# Minibinder variants against the DNA-binding protein Tneu_1679

The starting design is an 89-residue helical minibinder that sits against a mostly helical surface of Tneu_1679, a DNA-binding protein from Pyrobaculum neutrophilum.

Target sequence: MAEGGYEDRELEELRRKKLEELQKKAELERQAQIAAAQRRIALKKILTPAALARLDNIRVVRPELAEALEQQLIALASSGRVRVPIDEDTLKEILEAVYSQSKREYRFRL

Starting design: SLAELRRLLRKVERALPKMDPGAPKAIAVARLFRAFLRSYIGIVEEAQRKGEELSEATRVAIIVLIGFVKILLRFIRKGNGEPPDPDDN

Computed backbone of the complex, before any changes:
């Protein structure tokens, strides 16, 4: 019985599958970086420099909050219903609305 | 909360047919937020069914979505010639 040969084939198959997973992960990371760069370009168009700096400060402390805000700000700006570029005072008003909702809903989180 | 998400979804659904057809970008964004609300309602319902807690990222996304939907509804109602809804503040 060539059990060593059988085990070597399984090991090679596992290695090949692992390499494919790593290649897929690397491609997903590259696509995420491209999307992030495109998002940054859009943000620069829809935010004043002061508003963008405030959002960047939020990203340092609460990256998940900054990401959610970025996505929704771009969507809101696309509506044509808000003045563009969004200045820091307007961003602060939006943040206050979000934080007010956070206080109202936080203690009832699932 | 699930109740708040459902309440806002109903408000967006009621407001959509009243929107000015000459503002297709505003309509498209309202439809996008409608889709976001429906998606997160499903996520919350599934988590409740399983007795699982939502991730921090998901909770933050829901809070942000609710805040932005309330802002969107103010603009939609203003554009529809409707009075502000104090429940959305």
């Amino acid at each position: 019985m060539a059990e060593g040969g059988y085990e070597d084939r399984e090991l090679e198959e596992l290695r090949r599958k692992k390499l494919e997973e790593l290649q897929k992960k690397a491609e997903l990371e590259r696509q995420a970086q491209i999307a992030a760069a495109q998002r940054r370009i859009a943000l620069k168009k829809i935010l004043t420099p002061a508003a963008l700096a405030r959002l960047d400060n939020i990203r340092v402390v609460r990256p998940e909050l900054a990401e959610a805000l970025e996505q929704q700000l771009i969507a809101l700006a696309s509506s044509g219903r808000v003045r563009v570029p969004i200045d820091e005072d307007t961003l602060k008003e939006i943040l206050e609305a979000v934080y007010s909702q956070s206080k109202r809903e936080y203690r009832f989180r699932l | 909360s699930l109740a708040e998400l459902r309440r806002l979804l109903r408000k967006v659904e009621r407001a959509l047919p009243k929107m000015d057809p000459g503002a297709p970008k505003a309509i498209a964004v309202a439809r996008l937020f409608r889709a976001f609300l429906r998606s997160y309602i499903g996520i919350v319902e599934e988590a409740q069914r399983k007795g699982e807690e939502l991730s921090e990222a998901t909770r933050v996304a829901i809070i942000v979505l609710i805040g932005f939907v309330k802002i969107l509804l103010r603009f939609i109602r203003k554009g529809n010639g409707e009075p502000p809804d104090p429940d959305d503040n």

All structures and outcomes here are computed predictions, untested by experiment.

Binder helix 3 supplies most of the interface. Its V60, V64, F68 and I71 lie along a largely nonpolar strip that includes target L65, A68, L69, L76 and I94. At one end binder E56 forms a salt bridge with target R62, and at the other binder F75 rests on target R81 and V82. Helix 2 adds a flanking row of contacts, and binder S1 makes a backbone hydrogen bond to target E105.

## V60D

V60D in the binder, compared with the starting design, produces looser predicted binding. The valine, on helix 3, sits against target E64 and L65, whereas the aspartate mutant cannot be placed reliably. A carboxylate probably suits neither neighbour, since it would repel the glutamate and lose water against the leucine. The starting design remains the parent sequence.

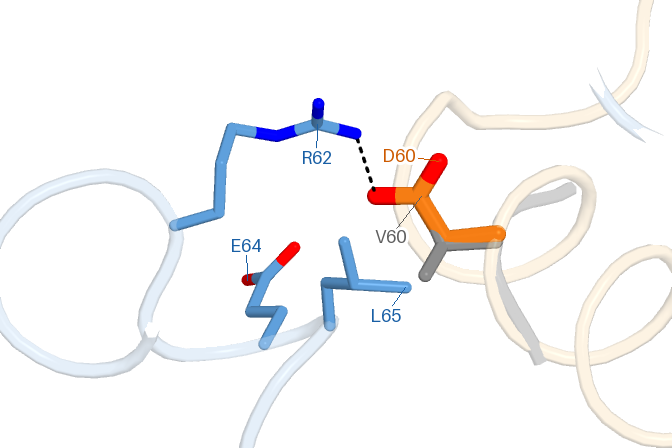
V60D beside target R62, E64 and L65, with the old side chain in gray, the new one in orange and target residues in blue. Only one of the repeated predictions is pictured each time, with dashes for its possible hydrogen bonds; the description keeps to bonds found in a majority of the models.

## G79A+N89D

The G79A+N89D mutant shows essentially unchanged binding in the prediction. On helix 3, A79 just grazes target R81, where glycine has no steady contact. The binder's last residue only brushes target R104, whether asparagine or aspartate. Both positions seem too peripheral for these modest changes to matter, and neither is kept.

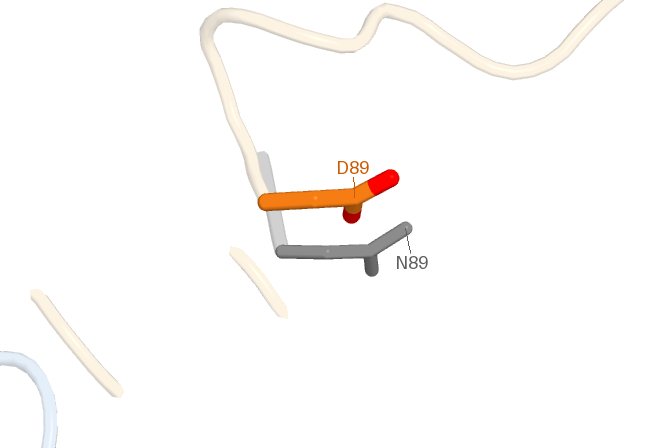
N89D, with no target residue near enough to draw.

## F75E

Next to the parent sequence, the F75E mutant is predicted to bind worse, though with some doubt. It removes the helix 3 ring that lies on target R81 and V82, and no dependable binding pose emerges. Glutamate could in principle pair with the arginine, but here that apparently fails to make up for the lost nonpolar surface. The parent sequence stands.

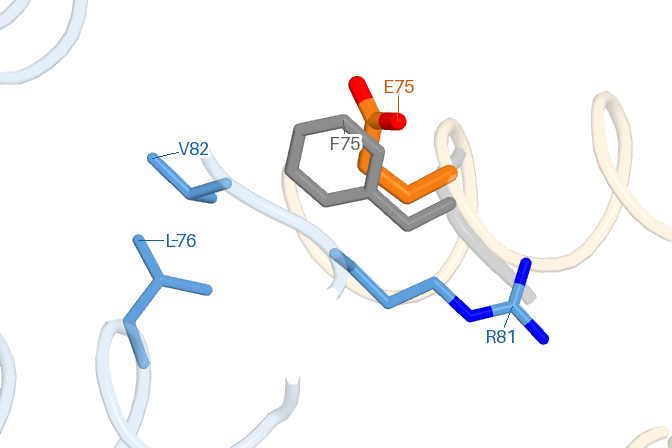
F75E with target L76, R81 and V82.

## A23W+A47L+V64W

Against the target, the modelled A23W+A47L+V64W mutant performs far worse than the parent sequence. Before the change, binder A23 in a loop skims target R81, A47 on helix 2 has no stable contact, and V64 on helix 3 nests among target A68, L69 and Q72. The mutant has no trustworthy pose and is dropped. Tryptophan plausibly overfills the valine's site, but the other replacements may share the blame.

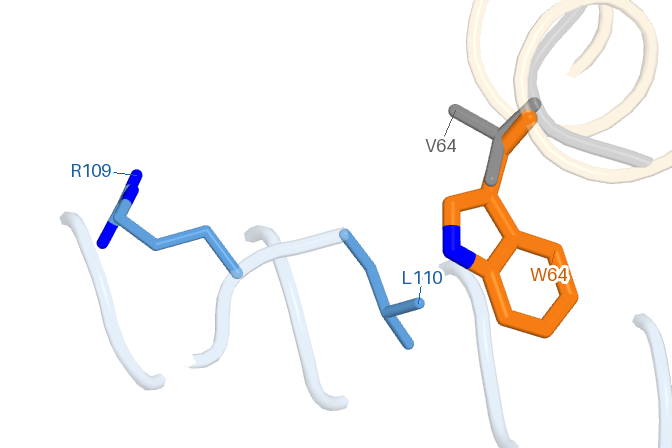
V64W, with the old binder laid onto the new pose and target R109 and L110 drawn.

## E4T+G67V+F75E

Predicted affinity for the E4T+G67V+F75E mutant goes up sharply. Binder G67, midway along helix 3, hardly reaches target Q101, while valine settles against target A97, V98 and Q101. Nearby, binder I63 and V64 gain contact with target V98, and binder L72 with target L76. On helix 1, position 4 trades a faint touch on target Q101 for one on E105, and binder E75 only grazes target R81 and V82.

Valine filling the gap left by glycine is the likeliest explanation, especially as F75E alone is probably harmful, but no mutant isolates G67V. All three replacements enter the parent sequence.

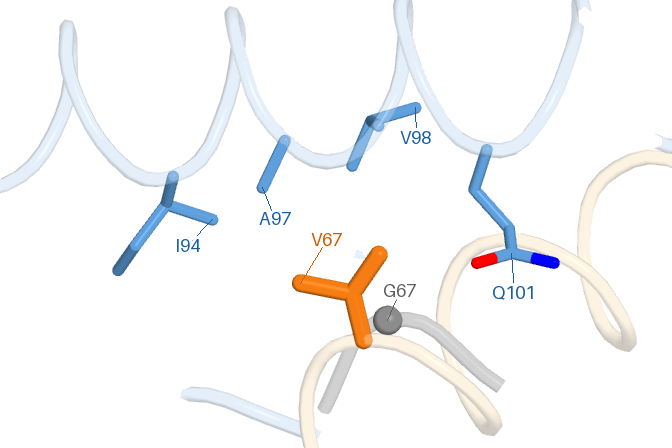
G67V with target I94, A97, V98 and Q101.

## K70H

With K70H included, the binder is expected to track the parent sequence closely. The helix 3 lysine hydrogen-bonds to target Q101 but also lies near the positive charge of target R104. Histidine engages neither, so the lost bond and the relieved repulsion may cancel. Lysine stays.

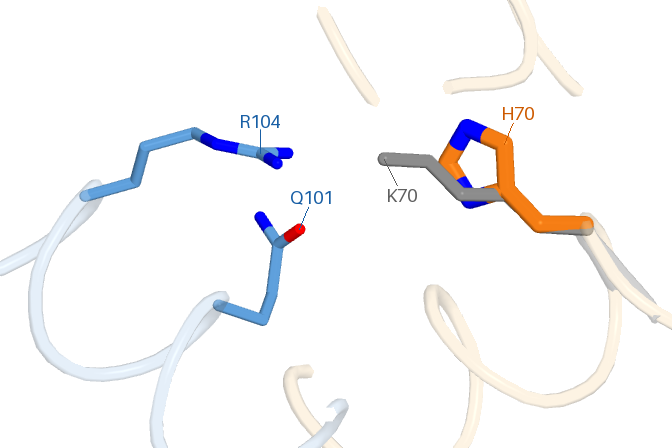
K70H with target Q101 and R104.

## S1M+M19I

S1M+M19I, compared with the parent sequence, produces much looser predicted binding. The binder shifts to a different pose, in which M1 brushes target Q101 and the backbone hydrogen bond from S1 to target E105 is gone. Binder loop position 19 has no lasting target contact with either side chain. An altered N-terminus or a change in the binder's own packing could be responsible, and neither replacement is retained.

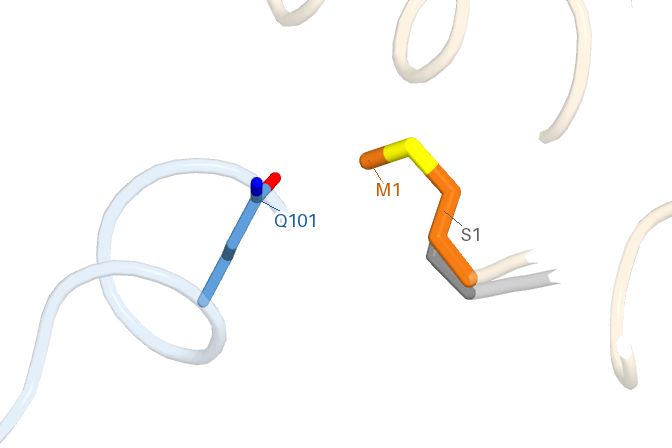
S1M near target Q101, with the old binder laid onto the new pose.

## I63T+F68W+E75M

The I63T+F68W+E75M mutant shows far poorer computed binding. On the parent's helix 3, I63 lies against target V98, Q101 and S102, and F68 against target L69, Q72, L73, L76 and I94, while E75 skirts target R81 and V82. The mutant finds no convincing placement. Threonine may give up useful nonpolar surface and tryptophan may crowd its site, though neither effect can be separated from E75M. All three are discarded.

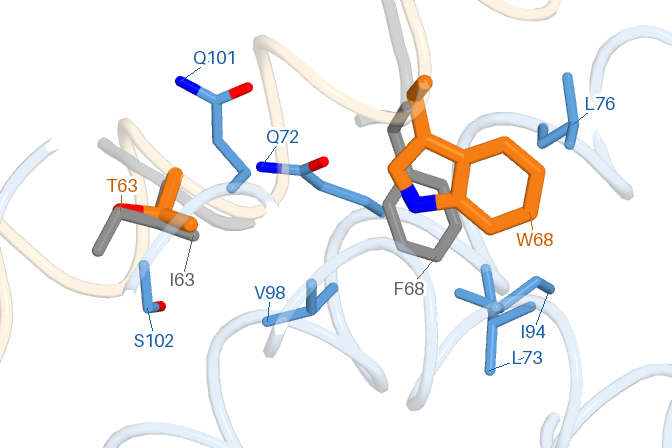
F68W and I63T with target Q72, L73, L76, I94, V98, Q101 and S102.

## S1H+L72W+E75D

Next to the parent sequence, the S1H+L72W+E75D mutant is predicted to bind far worse. The replacements alter the residue bonded to target E105, enlarge the helix 3 leucine resting on target L76, and shorten the acid beside target R81. The resulting pose is too uncertain to read. Crowding by tryptophan is one possible cause among several, and the parent sequence is unchanged.

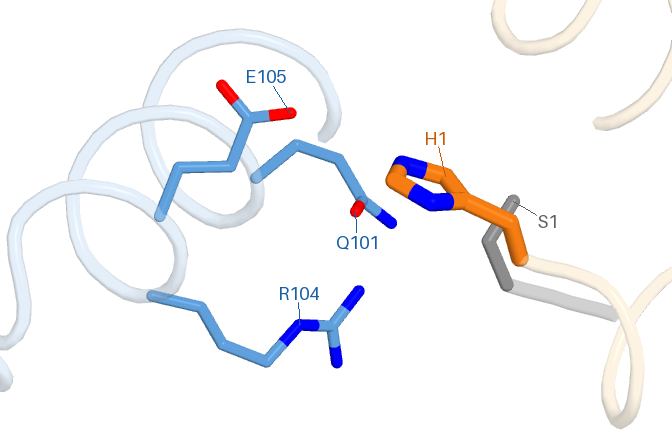
S1H with target Q101, R104 and E105, the old binder laid onto the new pose.

## G79A

Against the target, the modelled G79A mutant performs on par with the parent sequence. Glycine and alanine alike make only glancing contact with target R81. Alanine generally favors a helix more than glycine does, but that brings no evident benefit this late in helix 3, and it is not adopted.

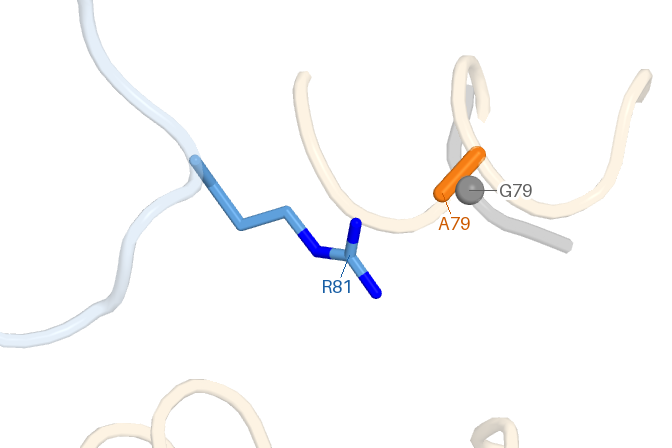
G79A with target R81.

## S1M+Y40H+G79A

Predicted affinity for the S1M+Y40H+G79A mutant goes down steeply. The pose changes, and binder position 1 again swaps its bond to target E105 for a light touch on Q101. Binder position 40, on helix 2, has no steady contact before or after, and A79 has none in the new pose. Since G79A alone is neutral and both S1M mutants move, suspicion falls on the methionine, although it is never tested alone. The mutant is set aside.

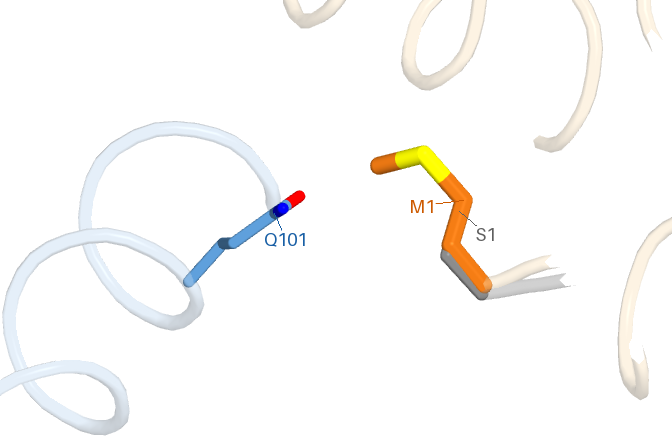
S1M and target Q101, with the old binder superposed on the new pose.

## K50E+A57E

With K50E+A57E included, the binder is expected to stay level with the parent sequence. Position 50 on helix 2 remains out of steady contact. On helix 3, E57 lies against target E64 as alanine does, but also approaches the like charge of target E67. Binder E56 gains a salt bridge to target R62, which may offset that repulsion. The backbone bond from binder S1 to target E105 disappears without an overall penalty, so its loss alone is unlikely to explain the S1M mutants. Neither replacement is kept.

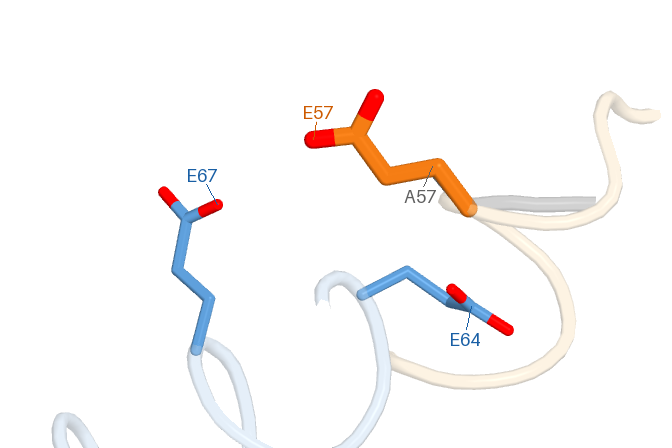
A57E with target E64 and E67.

## F36S+F68I

F36S+F68I, compared with the parent sequence, produces slightly tighter predicted binding. On helix 2, serine gives up the ring's contact with target Q72. On helix 3, isoleucine keeps target Q72 and L76 but no longer reaches L69, L73 or I94. Binder F33 also loses target Q72, so the contacts do not explain the gain. Removing two bulky rings might let the helices seat more comfortably. Both replacements carry forward.

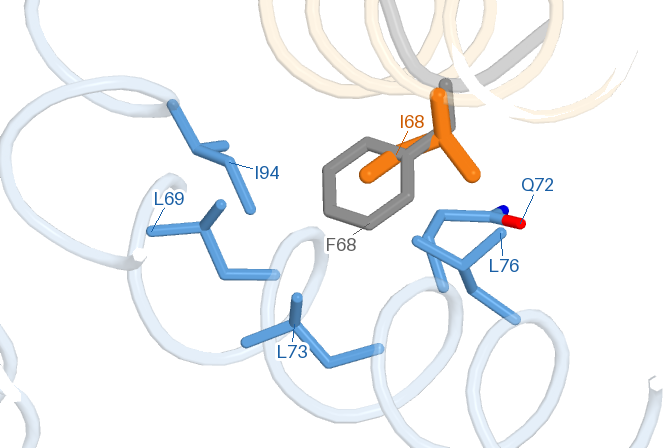
F68I with target L69, Q72, L73, L76 and I94.

## A26Q+E75D+G79S

The A26Q+E75D+G79S mutant shows much poorer predicted binding. All three new side chains engage target R81: Q26 on helix 2 and S79 on helix 3 through hydrogen bonds, and D75 through a salt bridge. However, the backbone-to-backbone bond between binder A26 and target S79 is lost. Binder I71 also leaves target L76 and I94, and binder L72 leaves target L76. Polar bonds to a flexible loop arginine seem a poor exchange for that nonpolar packing, and the parent sequence stands.

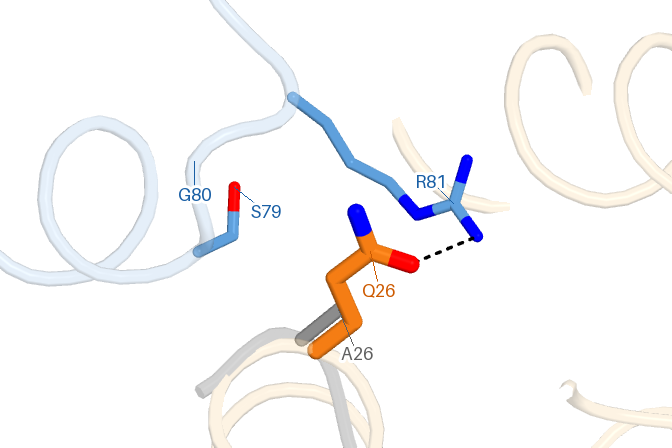
A26Q with target S79, G80 and R81.

## S36Q

Next to the parent sequence, the S36Q mutant is computed to bind slightly better. Serine has no steady partner, whereas glutamine reaches from helix 2 to hydrogen-bond with target Q72. Binder V29 also gains contact with target A75, and binder L72 with target R81. Glutamine's length and amide probably suit this polar neighbour, and it joins the parent sequence.

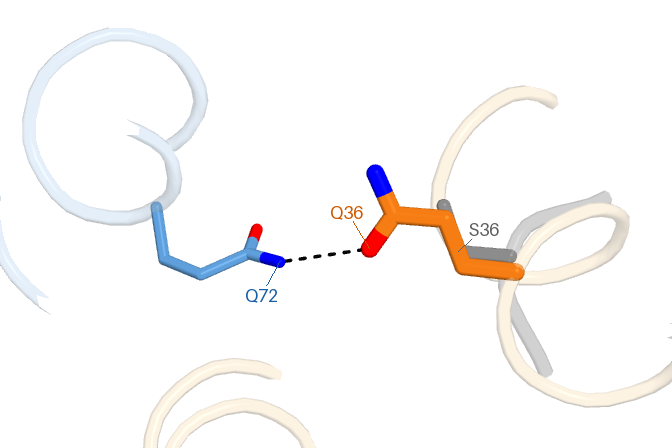
S36Q with target Q72.

## A57H+I66K

Against the target, the modelled A57H+I66K mutant performs about as well as the parent sequence. On helix 3, H57 turns a faint contact with target E64 into packing and a backbone hydrogen bond. Binder K66 keeps isoleucine's contact with target Q101 and adds a salt bridge to target E105. Losses elsewhere may balance these gains, as binder E56 parts from target R62 and binder A26 from target R81. The pair is not adopted.

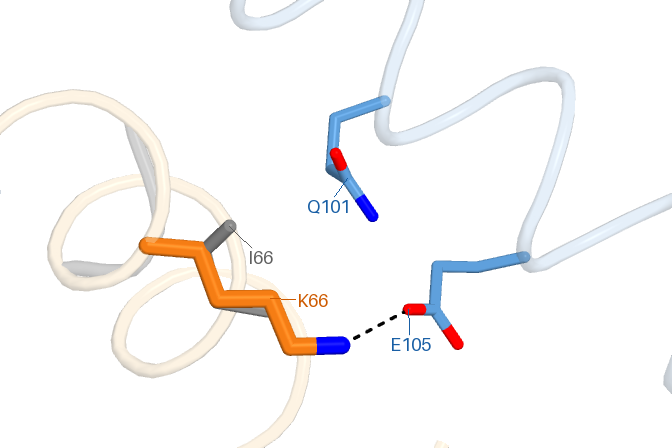
I66K with target Q101 and E105.

## E4T+F36Q+G67V+F68I+F75E

The best design overall carries these five replacements. It has a confidently modelled interface and is predicted to bind far better than the starting design.

Final sequence: SLATLRRLLRKVERALPKMDPGAPKAIAVARLFRAQLRSYIGIVEEAQRKGEELSEATRVAIIVLIVIVKILLREIRKGNGEPPDPDDN

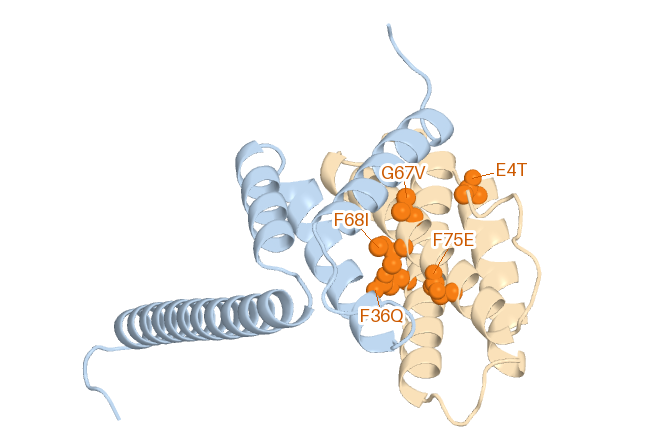
The whole final complex, with the target in pale blue, the binder in pale orange and side chains that differ from the start as orange spheres.

## What this target wants from a binder

The predictions favor a continuous row of medium-sized aliphatic side chains on helix 3. Binder V60 and V64 cover target L65, A68 and L69, binder I63 and V67 cover the area around target V98 and Q101, and binder I68, I71 and L72 gather around target L76. The largest gain accompanies filling position 67 with valine, and position 68 does not need an aromatic ring.

Around this core, the predictions favor glutamine at binder position 36 to meet target Q72. The best design also keeps binder A26 against target S79, and the small polar S1 and T4 beside target E105. Binder positions 50, 57, 66, 70 and 89 tolerate the replacements tried without benefiting.

The predictions argue against aspartate at binder position 60. With less certainty, because these changes come in combinations, they also discourage tryptophan at 64, 68 or 72 and larger residues at position 1. Extra hydrogen bonds and salt bridges to target R81 appear not to pay when the binder loses its packing on target L76 and I94.